Mutating an antibody Fv against a Larsenimonas SCP-2 protein

The target was an SCP-2 sterol transfer family protein from Larsenimonas. The site was a mostly helical surface near its C-terminus, mixing arginines with exposed hydrophobic side chains.

Target sequence: MKLRFVLWMLGQLLKRAWRRQPEFRDAVAEKGPLHFGIGLEDLSVARHYHLHADGVEAGEGLPISTQLELRFRDADAAVAFLKRPSPRHFREALMSHRLRVVGDVARLDTLQALLRYLRR

Starting Fv: VH: QVQLKQSGAELMKPGASVKISCKATGYSFILNSFEWVKQRPGHGLEWIGEIWITWDDTNYNEKFKGKATLTADTSSNTAYMQLSSLTSEDSAVYYCARSVLLFSPNGQVFQIKFWGQGTSVTVSS VL: DIQLTQSPASLSASVGETVTITCRASGNIGNRLAWYQQKQGKSPQLLVYNANILLDGVPSRFSGSGSGTQYSLKINSLQPEDFGNYYCQHDDIYPTTFGGGTKLELK

Predicted complex (target, then binder):
Amino acid sequence: MKLRFVLWMLGQLLKRAWRRQPEFRDAVAEKGPLHFGIGLEDLSVARHYHLHADGVEAGEGLPISTQLELRFRDADAAVAFLKRPSPRHFREALMSHRLRVVGDVARLDTLQALLRYLRR
Amino acid sequence: QVQLKQSGAELMKPGASVKISCKATGYSFILNSFEWVKQRPGHGLEWIGEIWITWDDTNYNEKFKGKATLTADTSSNTAYMQLSSLTSEDSAVYYCARSVLLFSPNGQVFQIKFWGQGTSVTVSS
Amino acid sequence: DIQLTQSPASLSASVGETVTITCRASGNIGNRLAWYQQKQGKSPQLLVYNANILLDGVPSRFSGSGSGTQYSLKINSLQPEDFGNYYCQHDDIYPTTFGGGTKLELK
């Protein structure tokens, strides 16, 4: 319930950043495209996000085309991280096995760089 | 391959401050962190803290709060540590280091792997 | 803070011998334990992470084991280049801490 809303809101925040921040559009054009997903290990709740030069799309699930997935052990772990994302919290979630990264790990630097624009 | 180059040895007087630099070259920017470690004979290795330069986020060992200040320059990929109010207890070799994301059967771990050459600080009376 | 107690503090051994170094944590660290080698005048080098995973490029004569609060590094058939200092490190909770070290010397 709460995780579905948080993941939906992330999509809205990414779309807003794309509309309102020229620097975010420039960063996506330079560093992207990026297709990533966030969800639970059992995939009962998951969303994917596609950032590219022409805009931002989001949808339910984790399609095979995603380059990078953040998979959380349970909804509480996911909400806790997504409400206060930081490198420290990312490391803590990884080290406690509450978070697992799947796919192209090198794209994680791109994700980090682009999510910074959501702090506004 | 990631390489870390630290500034040279320092001879300091008690009460002074010193600033040590650590420049990273080569590819590995996952979360872009720098760790700092103190080594004295008889005391082993002590973790001082870390800085996440892209986020300007720091985390200190409580033992070194007030003693060490971590800063960075993202444009030059250089981290800095300032030690204040130097005493003989601060005489040590100081390392900068970087962690990497490594995989395990249970997920990923964030592990110190790349170390600078060390910077010797000597505080004379 | 989690304290790591290494034993022995020093160890003398001959080339070809098998040695074991232990590291005891003051609390459960969930296999978040690493082993480093440091030769005289050099920086530490990562050997093992997550208790038992050998870093690529480290000789297979090194192995790590353990769980909970008890961990070991085993070196089979010691070679001349294996002499030096060994440290364990945990990274389960802040602050990360190191063991006191074990000096491995040629007998």

All structures and binding effects described here were computed, not measured. Numbering runs sequentially along each chain rather than following an antibody scheme. Each variant was built on and compared with the baseline, the best design up to that point.

1. Heavy-chain W52Y changed a CDR-H2 tryptophan that lay against target P87 and R91. Predicted binding improved, and this became the baseline. The tyrosine kept P87 and exchanged R91 for R88, while heavy-chain L31 reached target P87 and heavy-chain W55 reached P85. The smaller ring probably let its neighbours settle around these prolines.

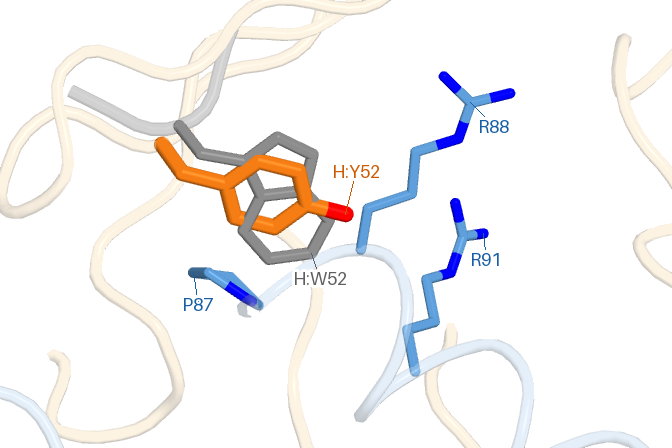
Heavy-chain W52Y, with the old side chain in gray, the new one in orange, and target P87, R88 and R91 in blue. The close-ups each come from a single predicted structure, whose polar contacts are dashed; a bond that most other predictions lack is treated as absent in the text.

2. Heavy-chain Y52R replaced that tyrosine, which rested on target P87 and R88. The modelled interaction got much weaker, and the tyrosine stayed. No reliable pose emerged, but a positive charge would plausibly be unwelcome beside target R88 and R91.

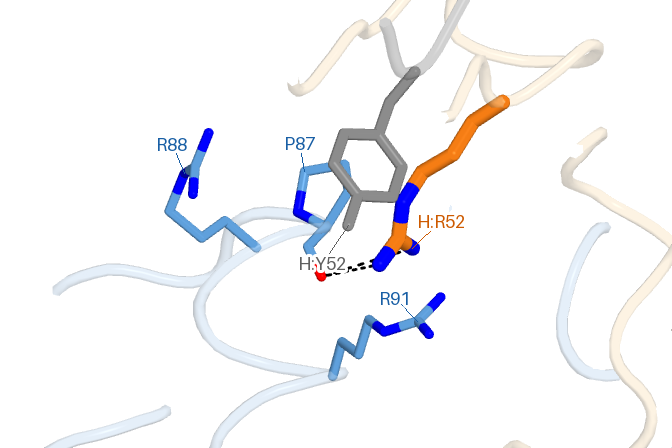
Heavy-chain Y52R with target P87, R88 and R91.

3. Heavy-chain F103Q/G107V altered CDR-H3, where the phenylalanine grazed target V101 and V105 and the glycine brushed R100. The variant was a better predicted binder, and both mutations were kept. The glutamine remained peripheral and the valine found no lasting contact, but heavy-chain L101 now met target L94. The benefit may have come through loop shape, and neither mutation could be credited alone.

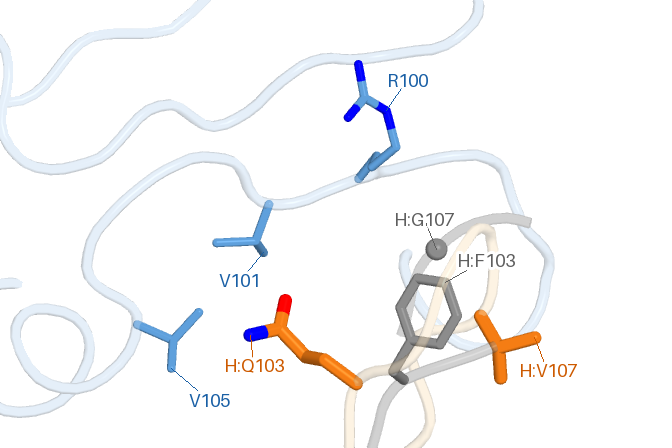
Heavy-chain F103Q/G107V with target R100, V101 and V105.

4. Heavy-chain Y27V/Y52M/F110L exchanged three aromatics for aliphatic residues. Y27 had no stable partner, Y52 touched target P87 and R88, and F110 lay against target F90, R91 and L94. Predicted binding was greatly reduced, and the baseline stood. The Fv could not be placed with confidence. Losing the interfacial rings was a likely cause, though their effects were not separated.

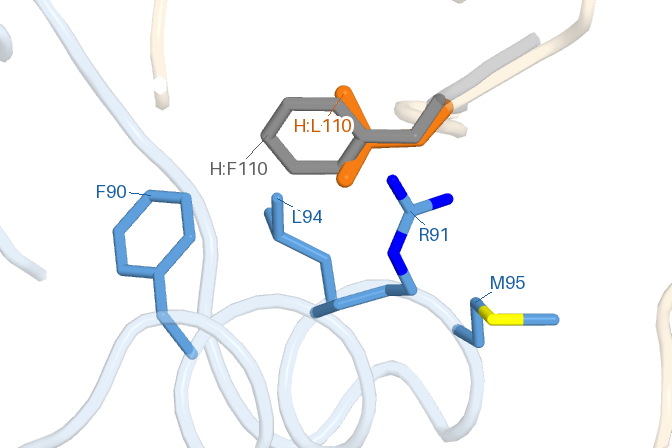
Heavy-chain F110L with target F90, R91, L94 and M95.

5. Heavy-chain I30N made a CDR-H1 position polar where isoleucine had touched target D109 and hydrogen-bonded to it through the backbone. Predicted binding was essentially unchanged, so isoleucine remained. The asparagine only skimmed D109, while the heavy-chain T58 backbone gained a hydrogen bond to target R88, perhaps offsetting the loss.

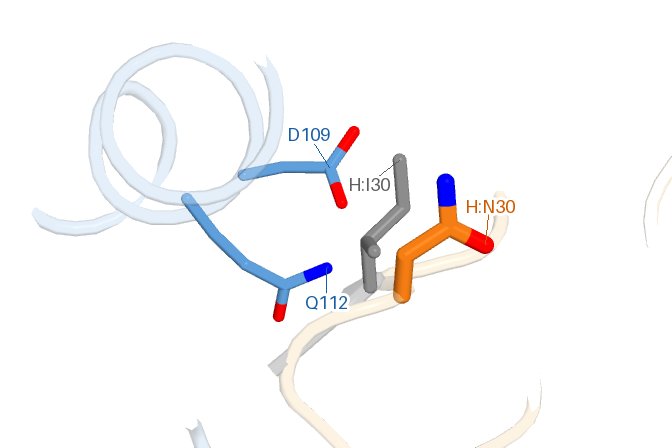
Heavy-chain I30N with target D109 and Q112.

6. Heavy-chain Y27F/F29M changed the same loop, where Y27 made no persistent contact and the F29 backbone bonded to target D109. The modelled interaction was about as strong as before, and neither mutation was kept. Position 27 stayed unengaged and the methionine grazed D109, while heavy-chain I30 picked up target V105. Apparently neither the hydroxyl at 27 nor the ring at 29 was essential.

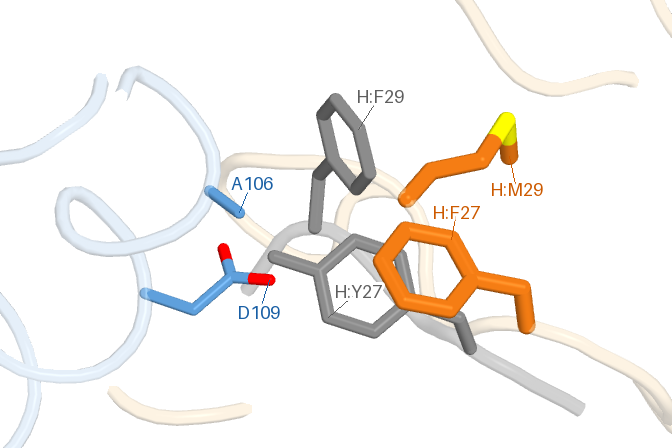
Heavy-chain Y27F/F29M with target A106 and D109.

7. Heavy-chain T54Y came with light-chain D91W. The threonine had hydrogen-bonded to target Q112 and, through its backbone, to R116, and the aspartate had formed a salt bridge with target R91. Predicted binding stayed about level, and the baseline was retained. The tyrosine scarcely reached R116, but the tryptophan lay against R91 and M95, and heavy-chain S33 bonded to R91. These gains may have balanced the lost polar contacts.

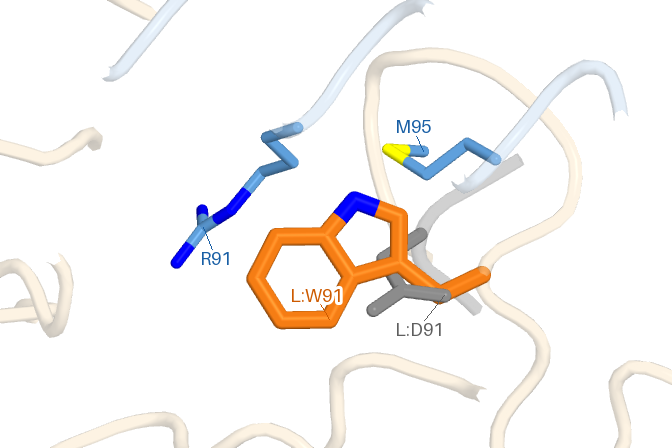
Light-chain D91W with target R91 and M95.

8. Heavy-chain F29K/D57E replaced the phenylalanine whose backbone bonded to target D109 and the CDR-H2 aspartate that paired with target R88. The modelled interface improved, and both were carried forward. The lysine only brushed D109. The glutamate bonded to the R88 backbone, heavy-chain E50 took over the salt bridge, and heavy-chain T54 settled against target Q112 and A113. The longer acid may have reseated CDR-H2, although the lysine could also have contributed.

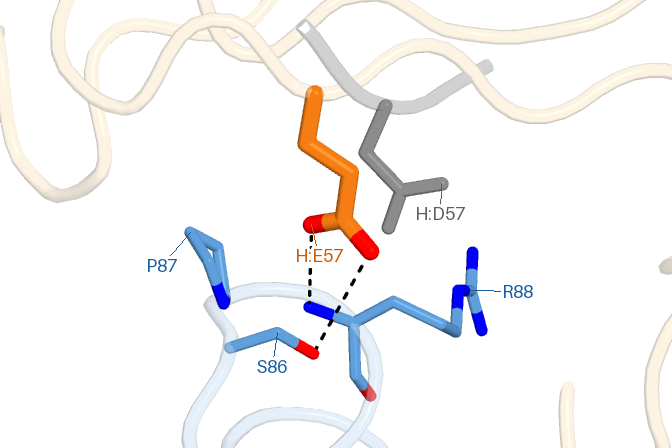
Heavy-chain D57E with target S86, P87 and R88.

9. Heavy-chain L31F/S99W enlarged two interface residues. The leucine had rested on target F90, with a backbone hydrogen bond to Q112, and the CDR-H3 serine had bonded to target R91. This was a far poorer predicted binder and was dropped. The phenylalanine touched P87, F90 and Q112, and the tryptophan lay on R91. Hydrogen bonds from heavy-chain E57 to the target R88 backbone and from light-chain R32 to target H97 disappeared, suggesting that added bulk had shifted the Fv.

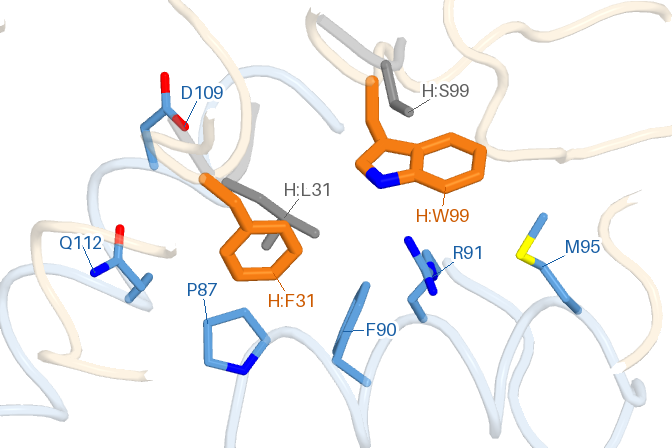
Heavy-chain L31F/S99W with target P87, F90, R91, M95, D109 and Q112.

10. Heavy-chain S99W was next paired with light-chain R32N. The serine had bonded to target R91, while the CDR-L1 arginine had touched target M95 and S96 and bonded to H97 and the M95 backbone. The pair was predicted to strengthen binding and entered the baseline. The asparagine preserved the M95 interactions, and the tryptophan lay against R91, which gained contacts with heavy-chain L31 and Y52 but lost a salt bridge to heavy-chain E35. Enclosing R91 or removing positive charge near a basic target may have helped. L31F now looked the likelier problem in variant 9.

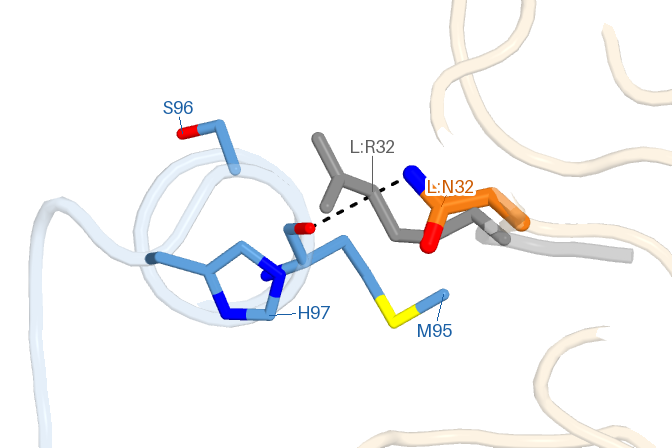
Light-chain R32N with target M95, S96 and H97.

11. Heavy-chain I30T accompanied light-chain G30L/D91S. The isoleucine had contacted target V105, L108 and Q112, the glycine had no steady partner, and the aspartate had paired with target R91. The modelled interaction got stronger, and all three were kept. The threonine retained the isoleucine's contacts and added a backbone-to-backbone hydrogen bond with target D109. The leucine reached target S96, and the serine backbone bonded to R91. Although R91 lost its salt bridges to both the aspartate and heavy-chain E50, backbone bonding and broader packing seemed to outweigh them.

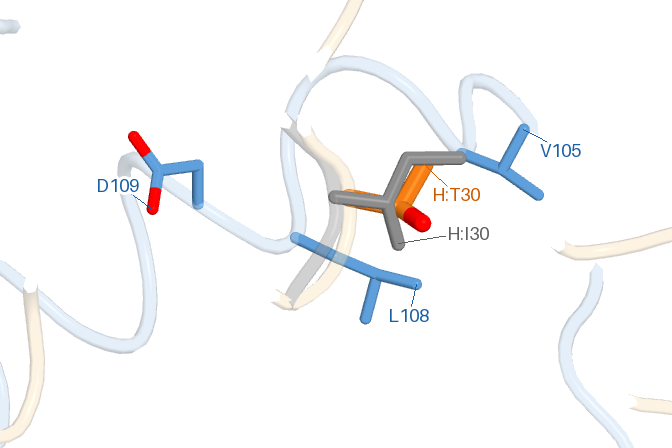
Heavy-chain I30T with target V105, L108 and D109.

12. Heavy-chain S28F/L31F/Y52W changed an unengaged serine, the leucine against target F90 and R91, and the tyrosine against P87 and R88. The modelled interface deteriorated sharply, and the baseline held. Heavy-chain F28 found no partner, F31 met target P87, F90 and L108, and the tryptophan kept only P87. Heavy-chain T30 and T54 lost hydrogen bonds to target Q112 and D109, respectively. Crowding near P87 would fit both this result and variants 1 and 9.

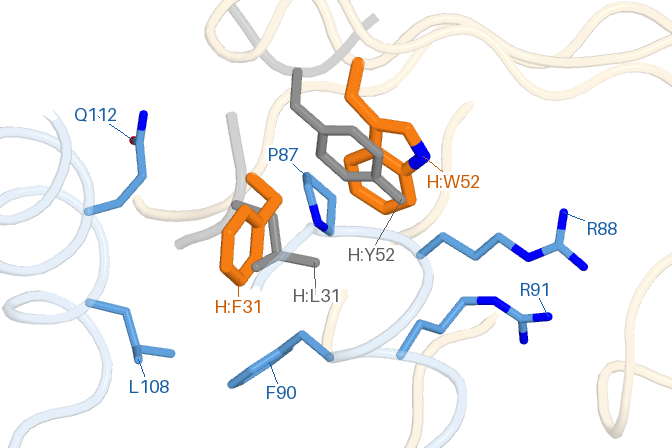
Heavy-chain L31F/Y52W with target P87, R88, F90, R91, L108 and Q112.

13. Heavy-chain N59G/W99L was combined with light-chain D92E. The tryptophan had lain on target R91, whereas the asparagine only grazed R88 and the aspartate brushed R91 and E92. Predicted binding was much reduced, and nothing was kept. The leucine still touched R91, and the other two positions stayed marginal. Heavy-chain E50 regained salt bridges to target R88 and R91, but heavy-chain T30 lost target L108 and heavy-chain T54 lost D109. Leucine probably substituted poorly for a broad ring against arginine, though the glycine might also have loosened CDR-H2.

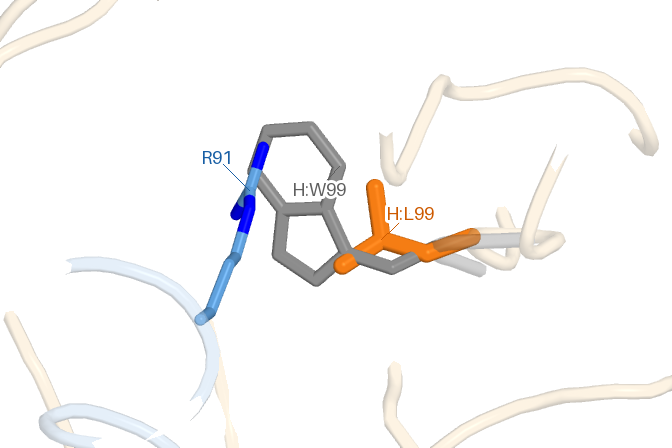
Heavy-chain W99L with target R91.

14. Heavy-chain V109S put a small polar residue where a CDR-H3 valine had rested on target M95. Predicted binding was effectively unchanged, and valine stayed. The serine made only glancing contact with target L94 and M95, suggesting that the valine's packing contributed little.

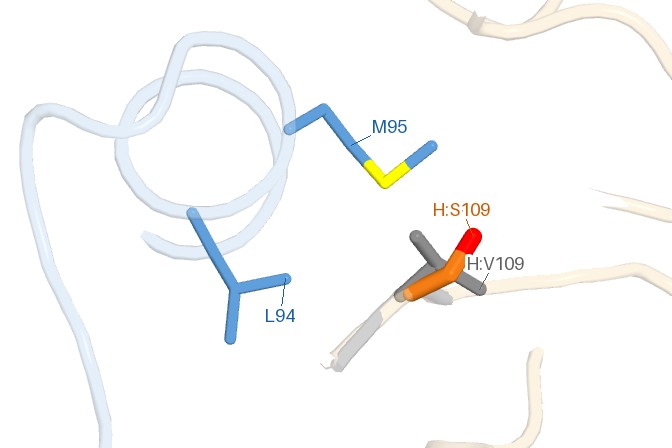
Heavy-chain V109S with target L94 and M95.

15. Heavy-chain F110L, now alone, replaced the ring lying against target F90, R91 and L94. It was predicted to weaken binding and was not kept. The leucine held F90 and R91 but lost L94, and heavy-chain T30, Y52 and E57 also gave up contacts. The ring probably spanned this patch better. The larger loss in variant 4 may therefore have involved its other mutations, although the baselines differed.

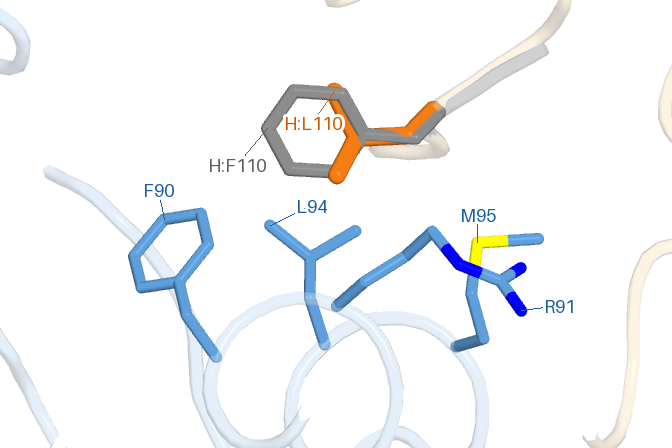
Heavy-chain F110L with target F90, R91, L94 and M95.

The best design was variant 11, carrying heavy-chain F29K/I30T/W52Y/D57E/S99W/F103Q/G107V and light-chain G30L/R32N/D91S. It was a far better predicted binder than the starting Fv, with a confidently modelled interface.

Final Fv: VH: QVQLKQSGAELMKPGASVKISCKATGYSKTLNSFEWVKQRPGHGLEWIGEIYITWDETNYNEKFKGKATLTADTSSNTAYMQLSSLTSEDSAVYYCARWVLLQSPNVQVFQIKFWGQGTSVTVSS VL: DIQLTQSPASLSASVGETVTITCRASGNILNNLAWYQQKQGKSPQLLVYNANILLDGVPSRFSGSGSGTQYSLKINSLQPEDFGNYYCQHSDIYPTTFGGGTKLELK

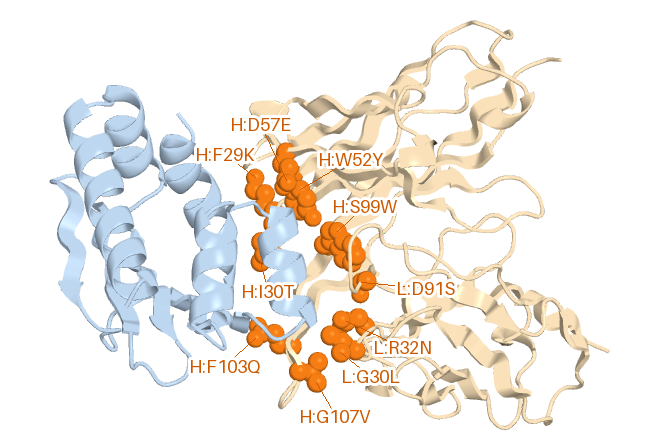
The final complex, with the target in pale blue, the binder in pale orange, and side chains that differ from the start as orange spheres.

The predictions favored well-fitted aromatics along the target helix from P87 to M95. Single mutations supported tyrosine at heavy-chain 52, against P87 and R88, and phenylalanine at heavy-chain 110, across F90, R91 and L94. Combined mutations pointed, less directly, to tryptophan at heavy-chain 99 against R91 and leucine at heavy-chain 31 beside F90.

Around this core, the favored design used threonines at heavy-chain 30 and 54 to engage target D109 and Q112, and glutamate at heavy-chain 57 to reach S86 and the R88 backbone. Light-chain L30, N32 and S91 met target S96, M95 and R91, respectively. Heavy-chain W55 packed broadly between target P87 and R119, and heavy-chain Q108 bonded to the V101 backbone, though neither was varied. Overall, the predictions favored close packing and backbone hydrogen bonds over additional salt bridges. They argued against arginine or tryptophan at heavy-chain 52, against shrinking the ring at 110 and, more tentatively, against phenylalanine at 31 or leucine at 99.